# Side-chain requirements of a minibinder against an RloB family protein

An arginine on a strand of the target, an RloB family protein, is the most distinctive residue of a site rich in basic side chains. The 74-residue minibinder examined here meets it with both acidic and aromatic groups.

Target sequence: MPVLVVCGARNTEPTYLRGLLASVGNRAVAVKIRICDDDPVSVVRHAIRQRDMARGHFHHVWCVLDVDEFAHLDEALRLAIDEDVEVALSNPCFELWLLLHFRDHRANISGYGQAKQHLAAHHPNYSKAAREFGFDRYRDGWPAAVERARKLARPGEEAKANPSSSMWRLVEEVVADQPRA

Starting binder: MKNEIKVKDGEVYLKLKSGATLSEENIKLYKKLIKEATSIKEKISYLLDIAADYGYIDEDEYSELYNIAYEQIQ

Folding the sequences together gives this model.
Amino acid sequence: MPVLVVCGARNTEPTYLRGLLASVGNRAVAVKIRICDDDPVSVVRHAIRQRDMARGHFHHVWCVLDVDEFAHLDEALRLAIDEDVEVALSNPCFELWLLLHFRDHRANISGYGQAKQHLAAHHPNYSKAAREFGFDRYRDGWPAAVERARKLARPGEEAKANPSSSMWRLVEEVVADQPRA
Amino acid sequence: MKNEIKVKDGEVYLKLKSGATLSEENIKLYKKLIKEATSIKEKISYLLDIAADYGYIDEDEYSELYNIAYEQIQ
């Protein structure tokens, strides 16, 4: 059964996921990636509507969201819980998740600007506005990123834990190997 | 011919490189999604979602068209 992932941003997040999925063979799960570059409540509503239109086709439904840039995040998280939609939440932003591919980082990150500054040592020309991402730079690091992110917050506490990301839960789900025949 | 997307007067128009238009079934689905949408951003997502679901555009085209449409709402 496929998994639906709705990204709250139109460039880095979907491109990262497509690169990750293309780099991992023998996946147990088919993944459909969609974009809703809007406020977090709108992103969650979009995911719910896509699930409902699919009439039980999707096993799980995920939204990819950031803490830092959105009003009404609490409303979006409540709606997601009520509707059984999973949220891959990065605090303060997705760039924290990207940084964890290269190193540990536990110190507070004030927002995108500071996250980008830290990331620049490993991805010098990174910009969230760029349409090209270049997943190859992250390919070897994603297993370590999963381990590092798991240690930053208890599952479900990411909105209150800076820095943190629950992207590791989503990544573990979508890269899972098929059982051996 | 290439895929084109336009945002004009609160409406979203998608023209596919194949010359195909979306079917009446897709139009009904699109109308429902648009009726429930609260923003032009949601309309862009729904239109491109159904085009991708039916195989008229691939993942690269989906992202490209999203960006082209998004630039037009500014």
């Amino acid at each position: 059964m496929p998994v639906l992932v709705v990204c709250g941003a139109r460039n880095t997040e979907p491109t990262y996921l497509r690169g990750l999925l293309a780099s991992v063979g023998n996946r147990a799960v088919a993944v459909k990636i969609r974009i809703c570059d809007d406020d977090p409540v709108s992103v969650v509503r979009h995911a719910i509507r896509q699930r409902d239109m699919a009439r039980g086709h999707f096993h799980h439904v995920w939204c990819v969201l950031d803490v830092d840039e959105f009003a009404h995040l609490d409303e979006a998280l409540r709606l997601a819980i009520d509707e059984d939609v999973e949220v891959a939440l990065s605090n303060p932003c997705f760039e924290l998740w990207l940084l964890l591919h290269f190193r540990d980082h536990r110190a507070n990150i004030s927002g995108y600007g500071q996250a980008k500054q830290h990331l620049a040592a490993h991805h010098p020309n990174y910009s969230k506005a760029a349409r090209e991402f270049g997943f190859d730079r992250y390919r070897d690091g994603w297993p370590a990123a999963v381990e590092r992110a798991r240690k930053l917050a208890r599952p479900g506490e990411e909105a209150k834990a800076n820095p943190s990301s629950s992207m590791w839960r989503l990544v573990e789900e979508v890269v899972a190997d098929q059982p051996r025949a | 011919m290439k895929n084109e997307i336009k945002v004009k007067d609160g409406e979203v128009y998608l023209k596919l490189k194949s010359g195909a238009t979306l079917s009446e079934e897709n139009i009904k689905l699109y109308k429902k999604l648009i009726k429930e949408a609260t923003s032009i951003k949601e309309k862009i997502s729904y239109l491109l979602d159904i085009a991708a679901d039916y195989g008229y555009i691939d993942e690269d085209e989906y992202s490209e068209l999203y960006n082209i449409a998004y630039e037009q709402i500014q």

All structures and outcomes here are computational predictions, not laboratory measurements. Each variant is made from and compared with the reference, the best design so far, and its mutations are discarded unless stated otherwise. Mutated residues always belong to the binder.

## 1. Positions 29, 66 and 70

Leucine 29 to lysine alters a contact with target Met53, while tyrosine 66 to aspartate and tyrosine 70 to glutamine replace rings lying against target Arg10 and Asp37. On this prediction, binding would be weaker. No reliable pose emerges; lost packing is a plausible cause, though no single mutation can be blamed.

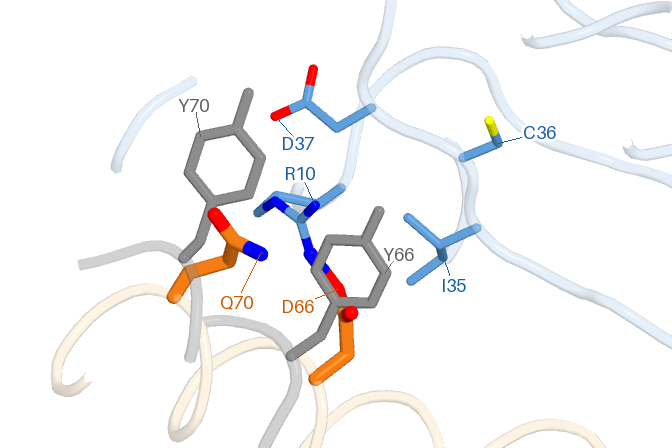
Tyrosine 66 to aspartate and tyrosine 70 to glutamine, old side chains gray and new orange, with target Arg10, Ile35 and Asp37 in blue. Each close-up shows one of several predicted models, with close polar atoms joined by dashes; the description keeps to bonds found in a majority of the models.

## 2. Position 53

Aspartate 53 to glutamine neutralizes a residue salt-bridged to target Lys32 and Arg34. Predicted affinity decreases sharply. The binder cannot be placed with confidence, suggesting that this basic pair needs a negative charge nearby.

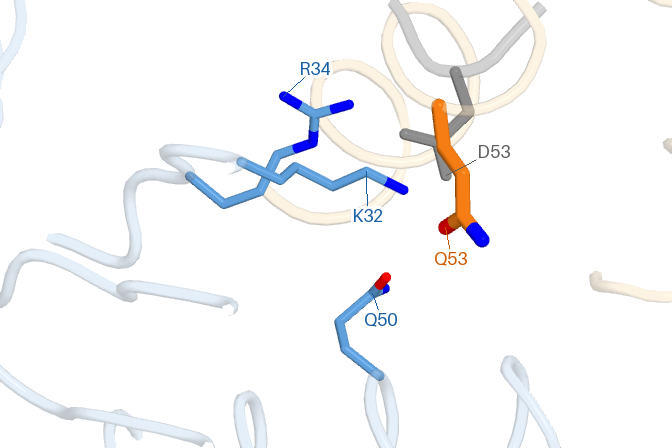
Aspartate 53 to glutamine, superposed on the earlier pose, with target Lys32 and Arg34.

## 3. Positions 36, 37, 49 and 66

Glutamate 36 to glutamine and alanine 37 to tyrosine, in a peripheral loop, accompany aspartate 49 to tyrosine and tyrosine 66 to glutamine. Asp49 pairs with target Arg34 and hydrogen-bonds to target His46 and Gln50. The computed effect on binding is strongly unfavorable. The pose is uncertain, perhaps because that polar network and the ring at 66 are both removed.

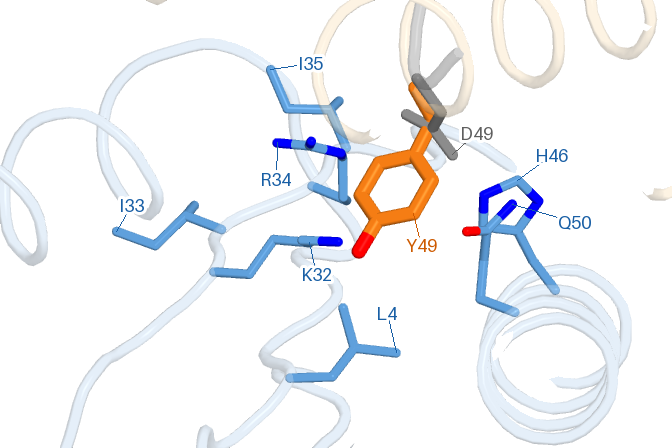
Aspartate 49 to tyrosine, superposed on the earlier pose, with target Arg34, His46 and Gln50.

## 4. Positions 45, 46, 49 and 66

This variant combines serine 45 to glutamate, tyrosine 46 to leucine, aspartate 49 to lysine and tyrosine 66 to phenylalanine. Ser45 grazes target Ile35 and His46, and Tyr46 hydrogen-bonds to target His46 and Arg49. Binding is predicted to be much weaker. No dependable complex results; repulsion between Lys49 and target Arg34 may contribute.

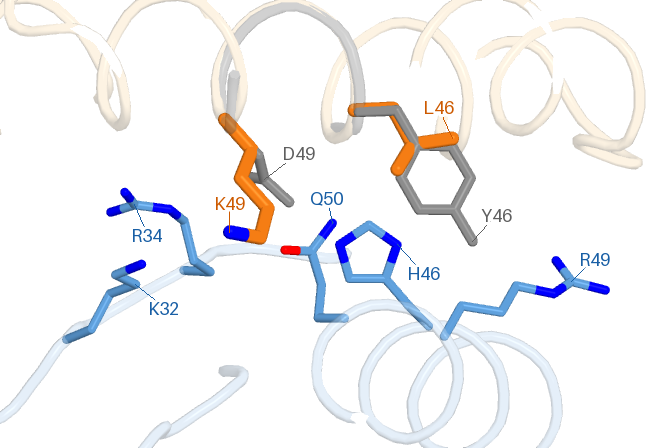
Aspartate 49 to lysine and tyrosine 46 to leucine, superposed on the earlier pose, with target Arg34, His46 and Arg49.

## 5. Position 59

Glutamate 59 to lysine reverses a charge paired with target Arg18. Modelled affinity decreases. The placement is unresolved, but a lysine would probably be repelled by the arginine.

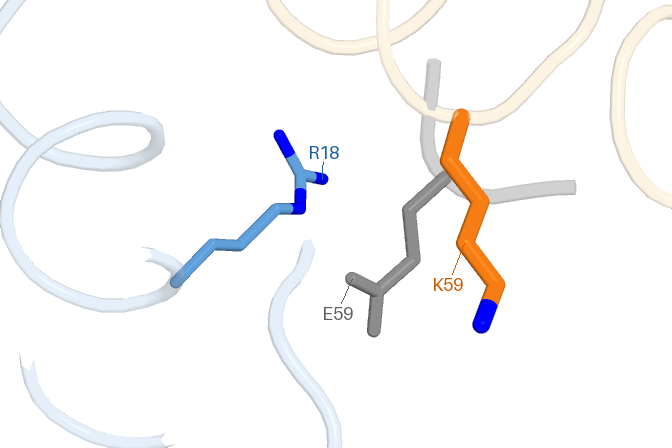
Glutamate 59 to lysine, superposed on the earlier pose, with target Arg18.

## 6. Position 33

Leucine 33 to phenylalanine enlarges a loop residue resting on target Met53. The predicted effect is favorable, and this variant becomes the reference. Phe33 keeps the contact, and binder Asp49 now also packs against target Gln50. The ring probably offers the methionine a broader nonpolar surface.

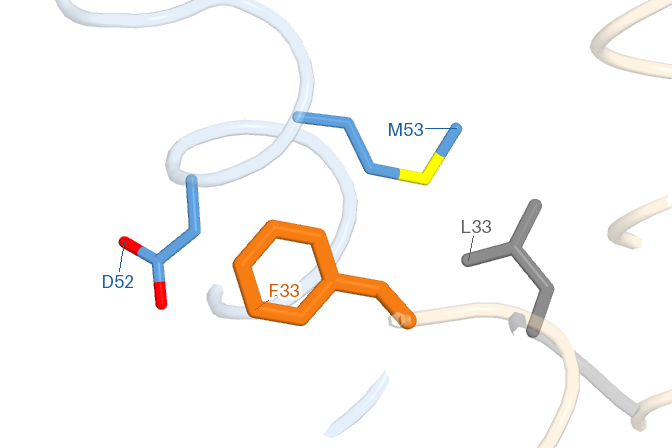
Leucine 33 to phenylalanine, with the old binder superposed on the new pose, near target Asp52 and Met53.

## 7. Positions 41, 59, 66 and 70

Lysine 41 to asparagine and glutamate 59 to glutamine join tyrosine 66 to leucine and tyrosine 70 to lysine. In the reference, Lys41 touches target Asp38, and Glu59 touches target Arg18 while pairing with target Arg34. On this prediction, binding would be far weaker. No convincing pose remains, possibly because both rings are lost and a positive charge arrives near target Arg10.

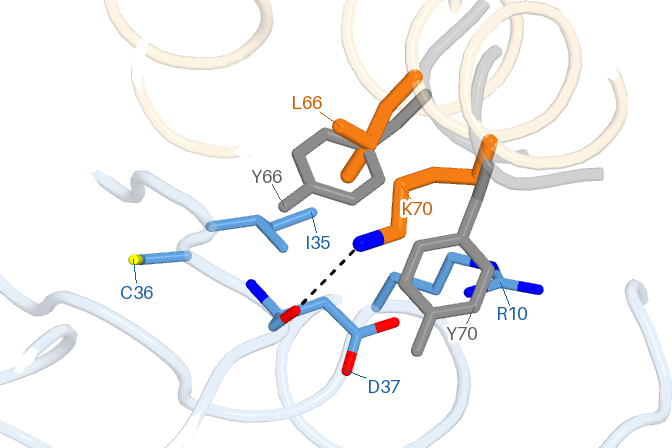
Tyrosine 66 to leucine and tyrosine 70 to lysine, with target Arg10, Ile35 and Asp37.

## 8. Position 27

Isoleucine 27 to leucine changes a first-helix residue with no persistent target contact. Predicted affinity is essentially maintained, and the reference stands. Leu27 also stays off the interface, which probably explains the tolerance.

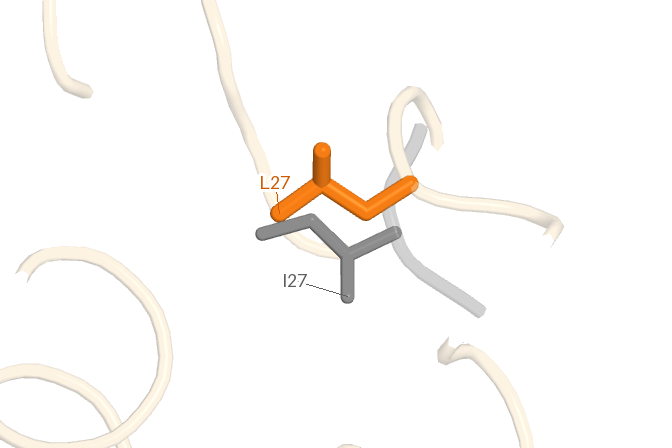
Isoleucine 27 to leucine, with no target residue near enough to show.

## 9. Position 64

Glutamate 64 to glycine removes a third-helix side chain that only brushes target Arg131. The computed effect is about neutral, so Glu64 stays. Gly64 remains marginal, and binder Glu59 stops packing against target Arg18, apparently at little cost.

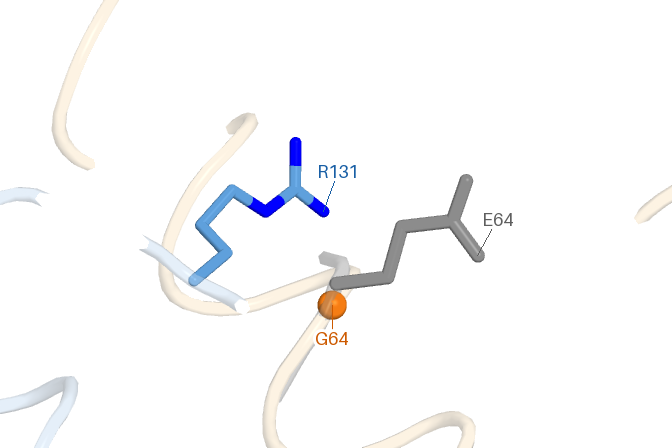
Glutamate 64 to glycine, with target Arg131.

## 10. Positions 52, 53, 59 and 66

Alanine 52 to glutamate, at a position grazing target Arg34, accompanies aspartate 53 to glutamine, glutamate 59 to asparagine and tyrosine 66 to isoleucine. Binding is expected to be weaker. Ile66 still meets target Arg10 and Ile35 but loses Asp37, Asn59 forms no salt bridge, and Gln53 only hydrogen-bonds to target Arg34. Glu52 takes over the bridges to target Lys32 and Arg34, which may explain why the penalty is milder than in variant 2.

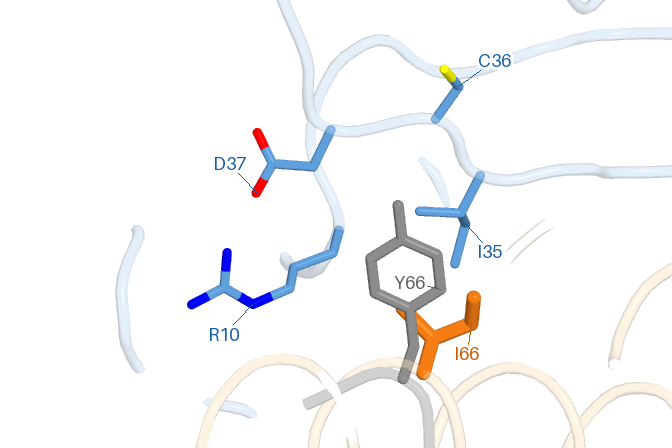
Tyrosine 66 to isoleucine, with target Arg10, Ile35 and Asp37.

## 11. Positions 42, 49 and 62

The mutations are glutamate 42 to glutamine, aspartate 49 to glutamate and tyrosine 62 to serine. Glu42 pairs with target Arg49, while Tyr62 covers target Arg34 and Ile35 and hydrogen-bonds to the latter's backbone. Predicted affinity falls steeply. With no trustworthy pose, the lost charge, longer acid and missing ring all remain possible causes.

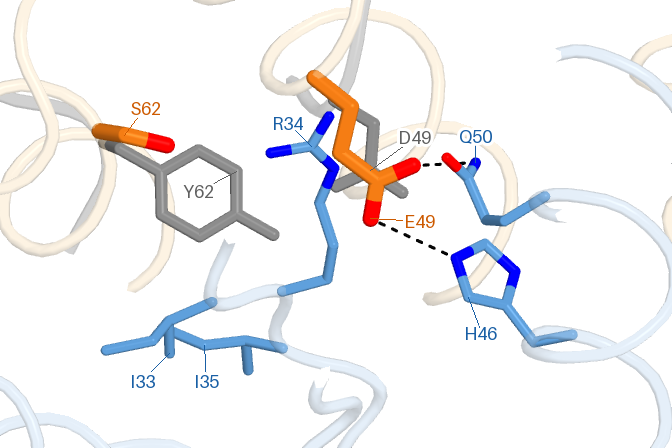
Aspartate 49 to glutamate and tyrosine 62 to serine, with target Arg34, Ile35 and His46.

## 12. Positions 33, 52 and 62

Phenylalanine 33 to asparagine, alanine 52 to glutamine and tyrosine 62 to tryptophan alter residues facing target Met53, Arg34 and Ile35. The prediction is strongly unfavorable. The binding geometry is undetermined; asparagine may suit the methionine poorly, and tryptophan may crowd the target strand.

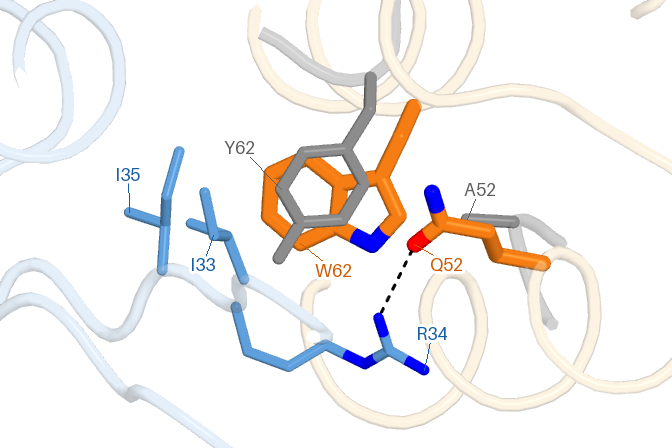
Tyrosine 62 to tryptophan and alanine 52 to glutamine, with target Arg34 and Ile35.

## 13. Positions 31, 33, 41 and 66

Lysine 31 to valine and phenylalanine 33 to arginine change the loop beside target Met53, while lysine 41 to alanine and tyrosine 66 to isoleucine change partners of target Asp38 and Asp37. Modelled binding is weaker. The binder adopts a different pose: Val31 and Arg33 make no lasting contact, Ala41 meets target Met53 and Arg55, and Ile66 meets target His46. Losing two aromatic anchors may permit the shift.

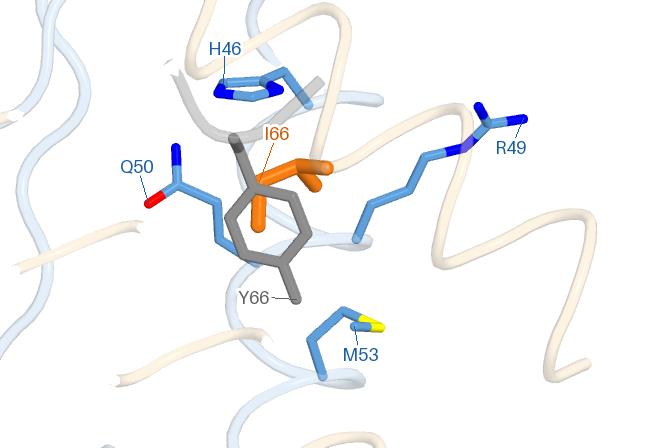
Tyrosine 66 to isoleucine, with the old binder superposed on the new pose, near target His46, Arg49 and Met53.

## 14. Positions 14, 33, 52 and 67

Leucine 14 to valine, off the interface, accompanies phenylalanine 33 to leucine, alanine 52 to aspartate and asparagine 67 to aspartate. Asn67 hydrogen-bonds to target Arg10 and Asn11. Computed affinity decreases greatly. No pose is well supported; undoing the gain at 33 probably contributes, as may losing the hydrogen-bond donor at 67.

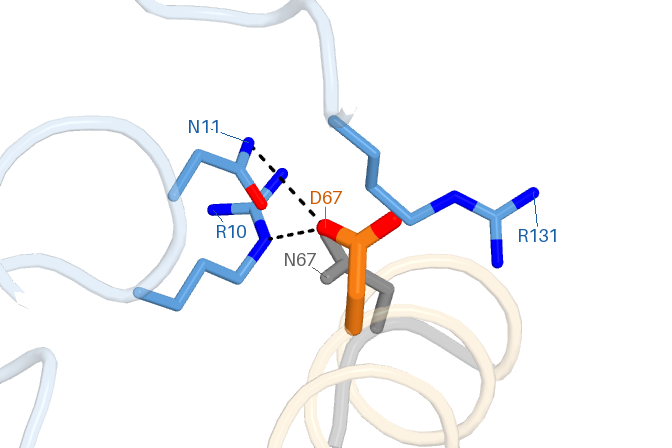
Asparagine 67 to aspartate, with target Arg10, Asn11 and Arg131.

## 15. Positions 38, 47 and 66

Threonine 38 to aspartate and leucine 47 to isoleucine affect residues without stable target contacts, while tyrosine 66 to tryptophan enlarges the ring against target Arg10, Ile35 and Asp37. The predicted effect is favorable, and all three enter the reference. Trp66 keeps those neighbors, adds target Cys36, and hydrogen-bonds to the target backbone at Ile35 instead of Asp37. Binder Asp38 pairs with target Arg45, although Asp49 loses its packing against target Gln50. The broader ring and new salt bridge may both help, but neither is tested alone.

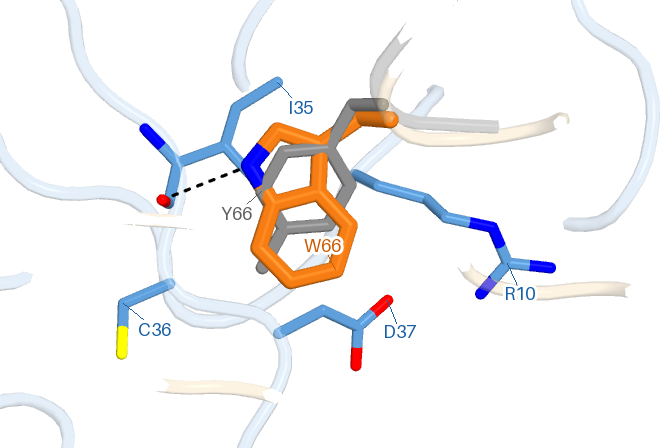
Tyrosine 66 to tryptophan, with target Arg10, Ile35, Cys36 and Asp37.

## 16. Positions 11, 20, 34 and 41

Glutamate 11 to lysine, alanine 20 to valine and isoleucine 34 to phenylalanine change residues that do not consistently reach the target, while lysine 41 to glycine removes a side chain touching target Asp38. On this prediction, binding would be stronger, and all four are carried forward. The Gly41 backbone hydrogen-bonds to target Asp38, and Phe34 grazes target Arg49. Binder Asp38 switches from target Arg45 to Arg49, Ser39 hydrogen-bonds to target Ser42, and Asp49 again packs against target Gln50. Glycine may allow a closer approach, though its contribution is not isolated.

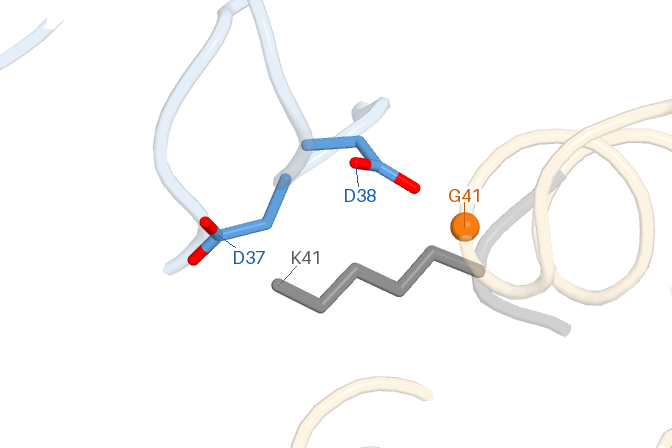
Lysine 41 to glycine, with target Asp37 and Asp38.

## 17. Positions 41, 46, 49 and 64

Glycine 41 to leucine, tyrosine 46 to tryptophan and aspartate 49 to glutamate enlarge second-helix residues facing target Asp38, His46 and Arg34, respectively; glutamate 64 to tyrosine lies near target Arg131. Predicted affinity decreases sharply. The complex cannot be modelled reliably, perhaps because the added bulk crowds a closely fitted helix.

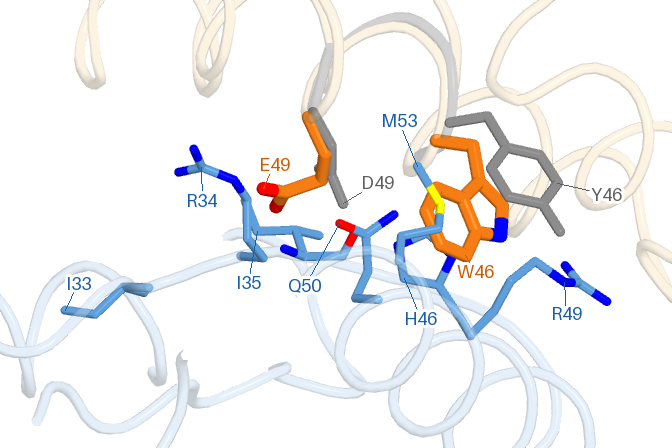
Tyrosine 46 to tryptophan and aspartate 49 to glutamate, superposed on the earlier pose, with target Arg34, His46 and Arg49.

## What the predictions favor

The best design is variant 16, which also carries the mutations of variants 6 and 15. It is predicted to bind far better than the starting binder, with a confidently modelled interface.

Final binder: MKNEIKVKDGKVYLKLKSGVTLSEENIKLYKKFFKEADSIGEKISYILDIAADYGYIDEDEYSELWNIAYEQIQ

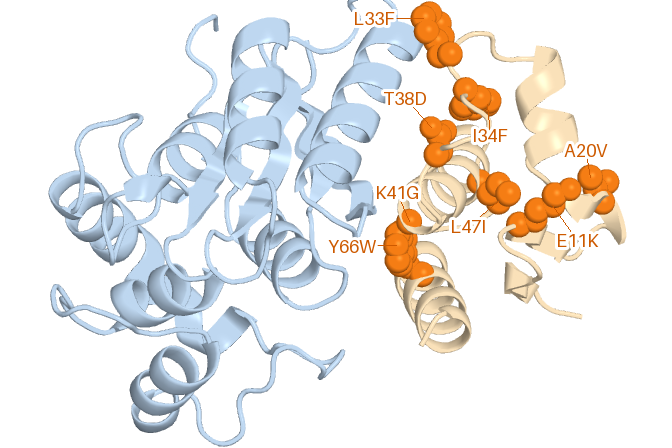
The final complex, with the target pale blue, the binder pale orange and side chains that differ from the start as orange spheres.

The predictions favor acids opposite the target's basic residues: binder Asp49 and Asp53 around target Arg34, Glu59 near target Arg18, and Asp38 and Glu42 beside target Arg49. They also favor aromatic packing, with Phe33 on target Met53, Tyr46 on target His46 and Arg49, and Tyr62, Trp66 and Tyr70 along target residues 34 to 37. Binder Gly41 and Asn67 add hydrogen bonds.

Single mutations support the preferences at 33, 53 and 59, and show that the substitutions at 27 and 64 are tolerated; the rest is inferred from contacts and combined mutations. The models disfavor neutralizing Asp53 or reversing the charge of Glu59 and, less certainly, replacing Asp49 even with glutamate, replacing Tyr62 or Tyr70, placing a polar residue at 33, or giving up the ring at 66.